Redesigning a minibinder against a PqqD family protein

The target is a PqqD family protein from Acidobacteriota, possibly a single domain of it: MYEVSTGVRSTRNEDGGIVLDIDHGQMFRLNPVGALILESLAKGSTETEIAKEISRQYSISEEMAAADVREFLGSLEQHKLVRAQQREKVS

The starting design is a 92-residue minibinder: QSELEFVSIEELKSLGSVENVLYVYRAYIFGREELLEKAPFPYAISPEDAERLIEIARLFRAAPPEPVAGGARPEDAARSRRPFLYRYRLRQ

The two are predicted to dock like this:
């Protein structure tokens, strides 16, 4: 559904993450779960796969994790850090 | 509001590799400055640019980031199972 925007680069560790948006000249900080989501998305994980990983790591239901992931991706989109992936087109 | 407002987007872009920028910022923002003493930057950088990048990273560490609308404070978010995003303001 979402992919990381082209000009966005990030790094993370156990303490969280740092995001640089070169195209818009912005810098962000992420807490540990937020950094996990962004990095997993950049590696090509689906939202379902990310939710399962969060569910396992933080001992919450997959449903709760999925809701948190979906809401967070919406926030990232509002700040142009991710964008909706276009569906394949015949043309 | 913060001292980061004297840092321009053009200056950050001129400091070379994004990887060098992220490397320094992660070390400073998360309190791991000792890593910078032992390892070279991932990509070549002049002594002057390296010093400036480290100075800017220090300013990021000192400045409180602003939560994205409705966000929790960083200290509360560090232990949260919910994801949070914070923004740093830069000079235009």

The complexes are modeled, so every structure and binding outcome here is a prediction rather than a measurement.

The first variant, R26Q/L36V, is superior to the starting design by the score. In the binder's second helix, R26 hydrogen-bonds to target T11 and lies against N13. Glutamine instead hydrogen-bonds to target N13 and the backbone of G16, and packs against T11 and I18. Its shorter, neutral side chain may fit this polar patch better. Position 36, in the third helix, makes no lasting target contact with either residue, but the two effects cannot be separated. This variant becomes the parent sequence.

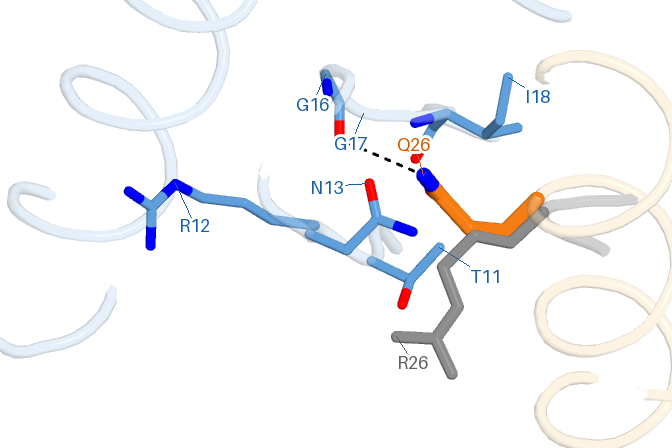
R26Q beside target T11, N13, G16 and I18, with the old side chain in gray, the new one in orange and target residues in blue. Here and below, any dashes link polar atoms that lie close in one sampled model; the discussion ignores those that don't recur across predictions.

With A77S/R81A, computed binding is essentially unchanged. In the binder's fifth helix, serine keeps alanine's packing and backbone hydrogen bond with target N31. In the following loop, A81 loses the arginine's salt bridge to target D68 but still touches Y58 and I60, suggesting that the charge pair matters little. The parent sequence is kept.

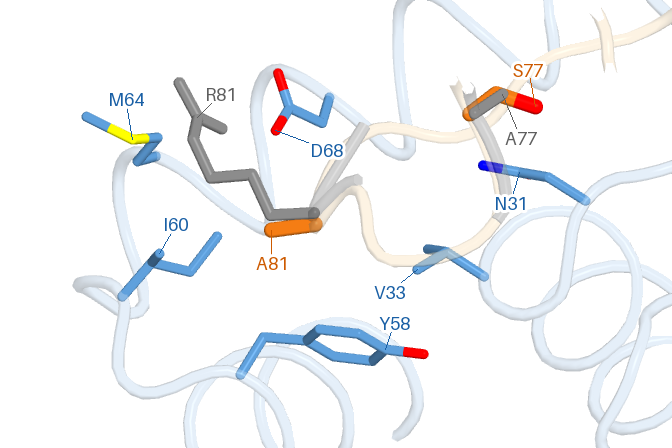
A77S/R81A with target N31, Y58, I60 and D68.

R82Q/P83M sends computed binding sharply down. In the parent sequence, the backbone of binder R82 hydrogen-bonds to target N31, and its loop neighbor P83 rests on the hydrophobic target residues V33, I37 and F72. The variant cannot be placed reliably on the target, so its contacts are unknown. Losing proline's rigid ring may unsettle the loop, though either substitution could be responsible. Both are dropped.

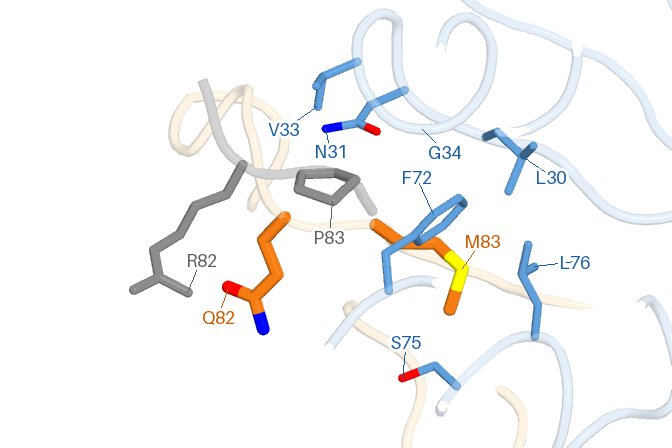
R82Q/P83M near target N31, V33 and F72.

Q26A/I29L is inferior by the score and is set aside. Alanine at binder position 26 cannot form the glutamine's hydrogen bonds to target N13 and G16, and only grazes T11 and I18. One helical turn along, leucine keeps isoleucine's contacts with target I18 and R29. The missing hydrogen bonds are the likelier cause, although the paired change leaves this unproven.

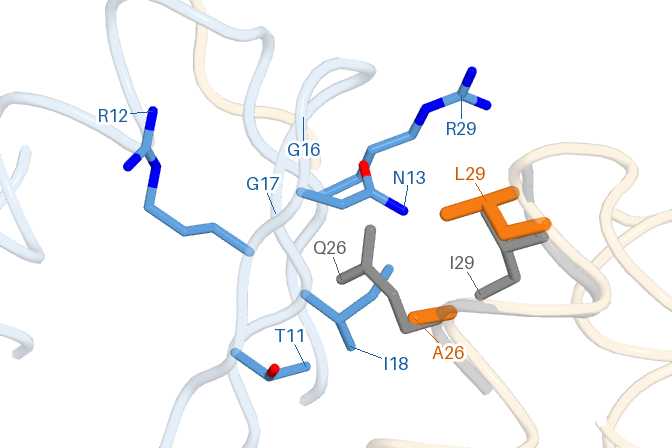
Q26A/I29L with target T11, N13, G16, I18 and R29.

Computed binding goes up by a large margin with Y25L. The tyrosine, in the binder's second helix, packs against target M27, whereas leucine reaches both M27 and I18. These nonpolar strand residues probably accommodate a compact aliphatic side chain better than a bulky ring tipped with a hydroxyl. Binder K13 also gains contact with target I22. Y25L joins R26Q/L36V in the parent sequence.

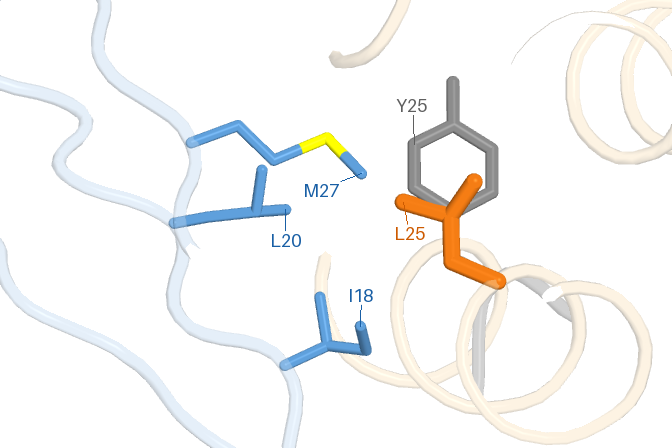
Y25L beside target I18, L20 and M27.

Y86M lowers computed binding, so tyrosine stays. This residue sits in the binder strand that pairs with a target strand, and both tyrosine and methionine make a backbone hydrogen bond to target R29 and pack against it. Farther away, binder R32 loses a salt bridge to target E14. The local contacts do not explain the decline, though a flat aromatic ring may be a better partner for arginine than a flexible chain.

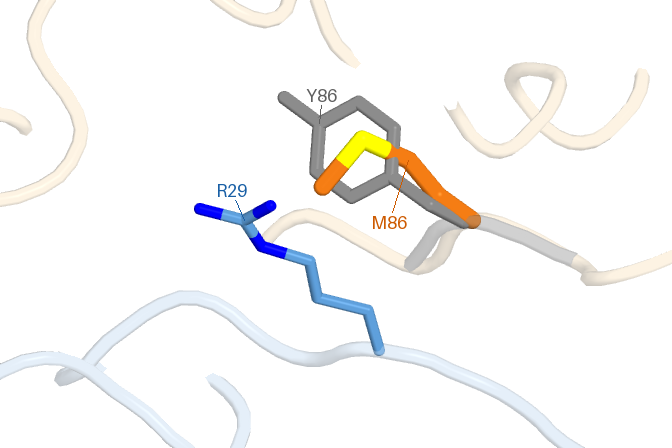
Y86M beside target R29.

By the score, P83V is inferior to the parent sequence and is not kept. Valine in this binder loop still touches target V33 and F72, but trades I37 for G34. In the adjoining binder strand, L85 loses target F72 and L81, and Y88 loses F28, although binder L90 gains a backbone hydrogen bond to target G25. Proline may therefore help position the strand as well as supplying its own contacts.

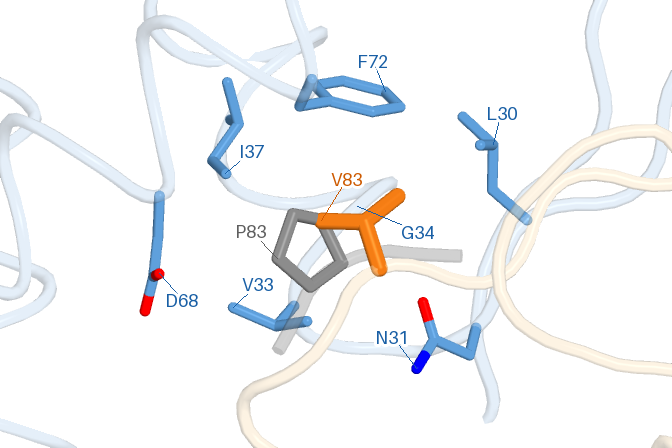
P83V with target V33, G34, I37 and F72.

E33P leaves computed binding about where it was. Neither glutamate nor proline at this position in the binder's third helix has a sustained contact with the target. Binder Q26 picks up a contact with target R12, to no evident benefit, and the parent sequence stands.

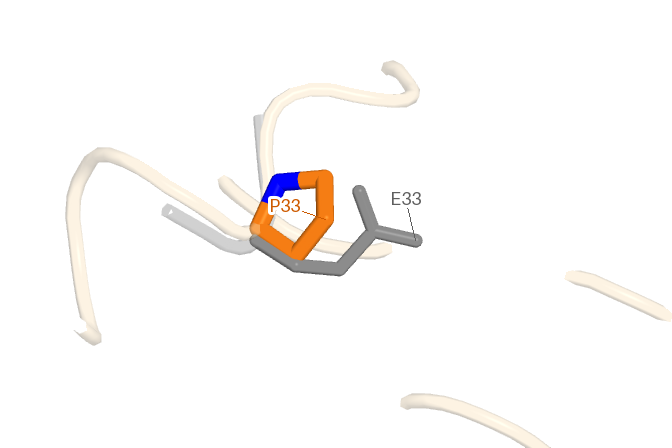
E33P, with no target residue close enough to be drawn.

A44P is comparable to the parent sequence by the score and is not adopted. The position lies in a binder loop and engages the target with neither residue. The salt bridge from binder R32 to target E14 disappears here too, which suggests that it is dispensable and does not account for the Y86M result.

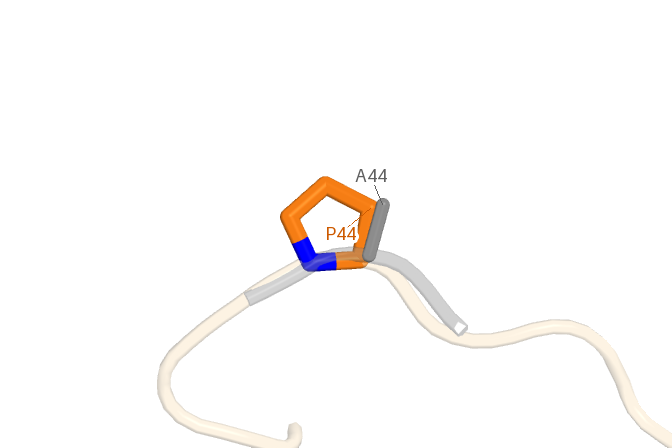
A44P, with no target residue near enough to show.

For A77N/P83I, computed binding goes down. Asparagine in the binder's fifth helix gives up alanine's packing and backbone hydrogen bond with target N31. Isoleucine retains the proline's contacts with target V33, I37 and F72 and adds D68, yet binder L85 again separates from target F72 and L81. Either substitution could contribute, but the resemblance to P83V suggests that hydrophobic contact alone does not replace proline. Neither is carried forward.

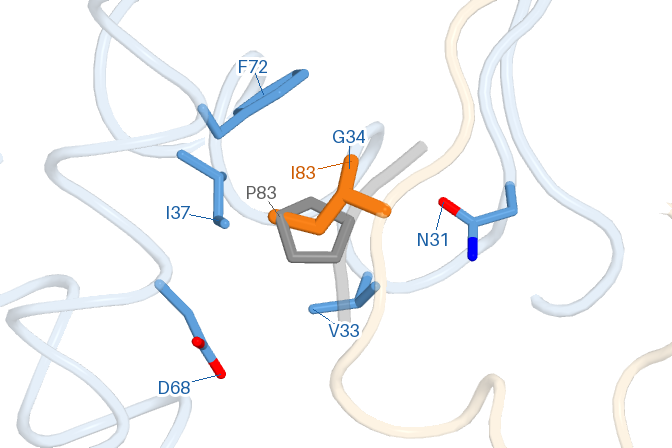
P83I with target V33, I37, D68 and F72.

The score puts A57G/D76E roughly level with the parent sequence, which is retained. Positions 57 and 76 lie in the binder's fourth and fifth helices, and neither holds a target contact before or after. Glycine generally weakens a helix, but no such cost is apparent in this pair.

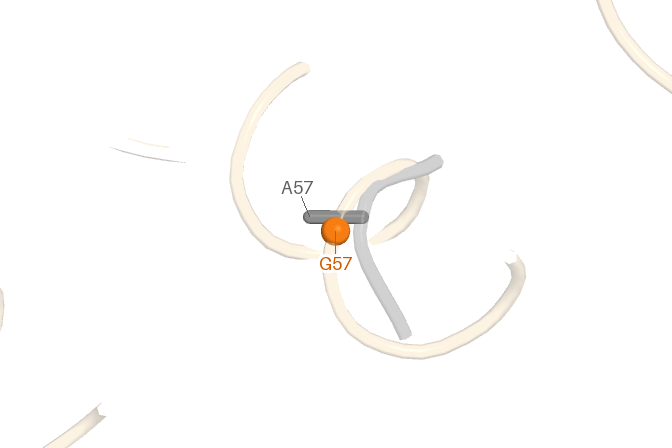
A57G, with no target residue within drawing range.

D76E on its own also makes no real difference to computed binding. It lengthens an acidic binder side chain while keeping its charge, and still forms no persistent target contact. Together with the previous variant, this implies that A57G is roughly neutral as well. The parent sequence is unchanged.

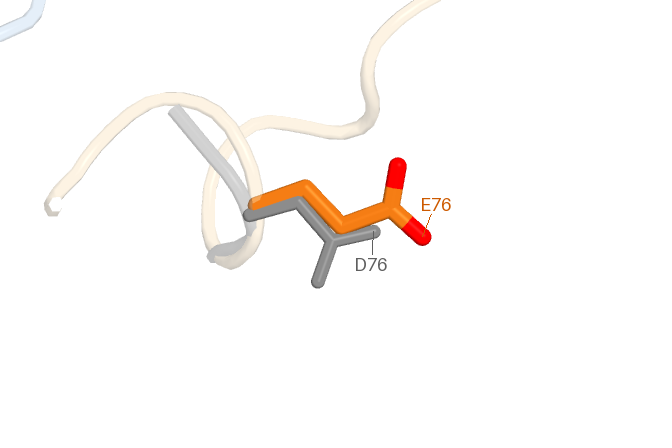
D76E, with no target residue close enough to appear.

With D49N, computed binding holds steady. The substitution removes a negative charge from the binder's fourth helix, at a position that does not engage the target. A hydrogen bond appears between binder Q26 and the backbone of target I18, but brings no predicted advantage, and aspartate is kept.

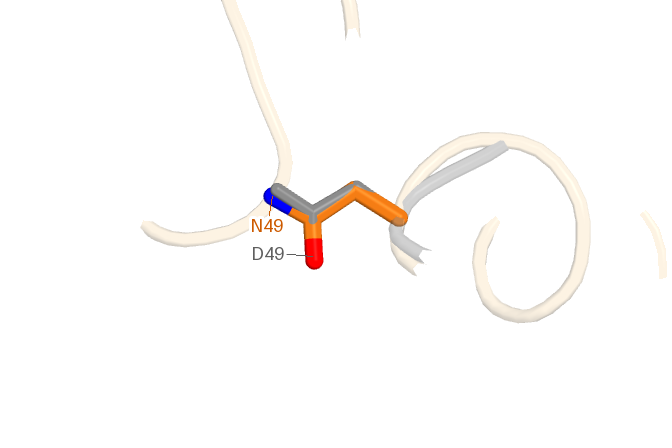
D49N, with no target residue near enough to be drawn.

I9Q comes out inferior by the score. In the binder's first helix, isoleucine packs against target I22 and G25. Glutamine keeps those contacts and adds hydrogen bonds to the backbone of target I22 and D23, while binder K13 gains a salt bridge to target D23. The added contacts do not explain the decline. One possibility is that drawing an amide out of water costs more than its hydrogen bonds return, making a nonpolar residue the better fit. Isoleucine stays.

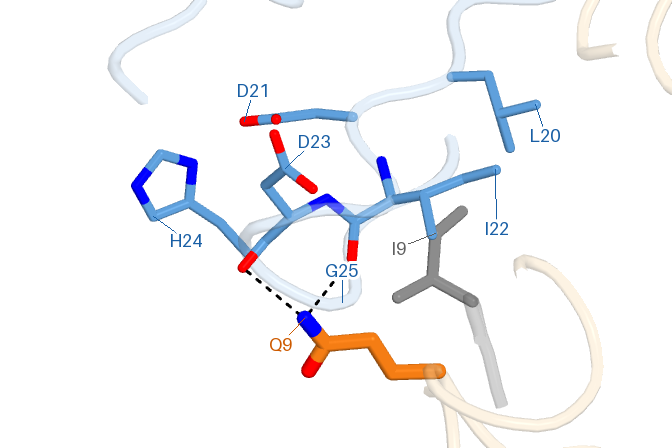
I9Q beside target I22, D23 and G25.

P83L brings computed binding down and is discarded. Leucine in the binder loop touches target F72 and L76 but loses the proline's contacts with V33 and I37. Binder F30 loses target I18, and binder L85 once more loses target F72. That loss is shared by the valine, isoleucine and leucine variants, supporting the inference that proline shapes the loop so that L85 can settle into place.

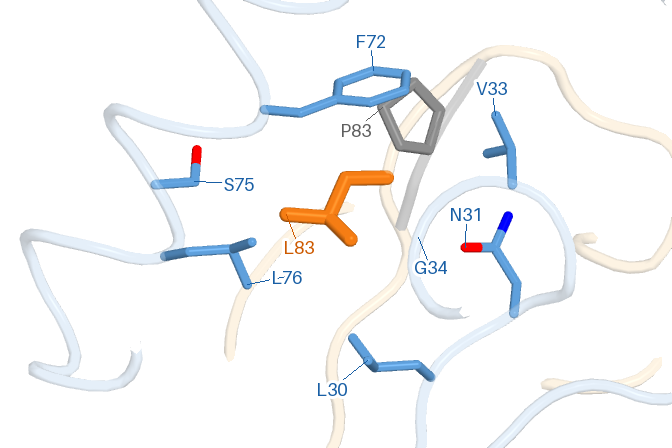
P83L with target V33, F72 and L76.

R81M/L85G is far inferior by the score and is not taken up. In the binder strand, L85 fills a hydrophobic pocket formed by target F28, L30, F72, L76 and L81, whereas glycine only brushes R29, L30 and F72. In the preceding loop, methionine keeps the arginine's contact with target Y58 but loses I60. Binder A77 also detaches from target N31. Since alanine was tolerated at binder position 81 in an earlier pair, the emptied pocket and more flexible strand are the probable causes, though L85G is not tested alone.

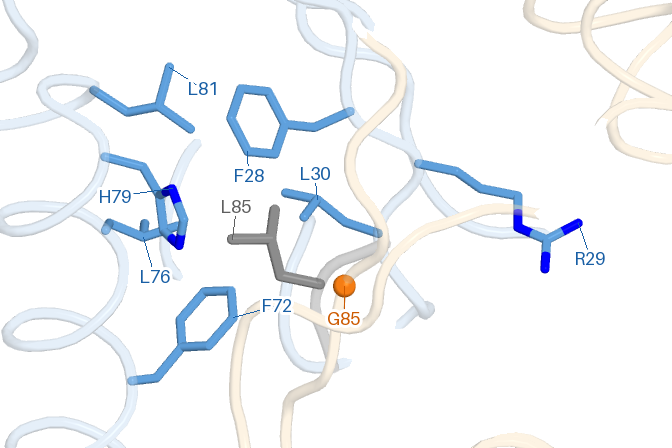
L85G with target F28, L30, F72, L76 and L81.

The best design overall carries Y25L/R26Q/L36V. It is far superior to the starting design by the score, and its interface is predicted with confidence.

Its sequence is: QSELEFVSIEELKSLGSVENVLYVLQAYIFGREELVEKAPFPYAISPEDAERLIEIARLFRAAPPEPVAGGARPEDAARSRRPFLYRYRLRQ

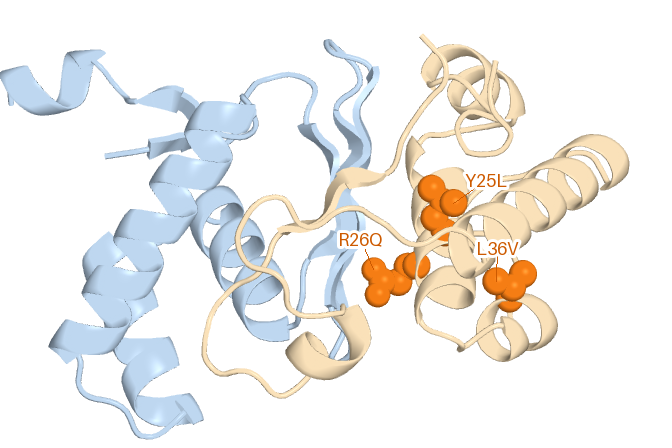
The final complex, with the target in pale blue, the binder in pale orange and the side chains that differ from the start as orange spheres.

Against this target, the predictions favor a binder that combines a packed helix with a paired strand. On the helix, position 25 does best with leucine rather than tyrosine against target I18 and M27, the clearest gain from a single substitution. Glutamine appears to suit position 26, where it hydrogen-bonds to target N13 and G16, though it is only ever changed alongside another residue. Binder L22, I29 and F30 extend the packing around target I18, and nearby position 9 favors nonpolar isoleucine against target I22.

On the strand, binder F84, Y86 and Y88 make backbone hydrogen bonds to target N31, R29 and M27, respectively. The predictions favor aromatic tyrosine over methionine at binder position 86, a hydrophobic side chain such as leucine at 85 to fill the pocket around target F28 and F72, and proline at 83 leading into the strand. A small residue at binder position 77 preserves contact with target N31.

The predictions argue against replacing that proline, stripping the side chain from position 85 or 26, or trading the nonpolar residue at position 9 for extra hydrogen bonds. Substitutions confined to positions away from the interface leave computed binding essentially unchanged.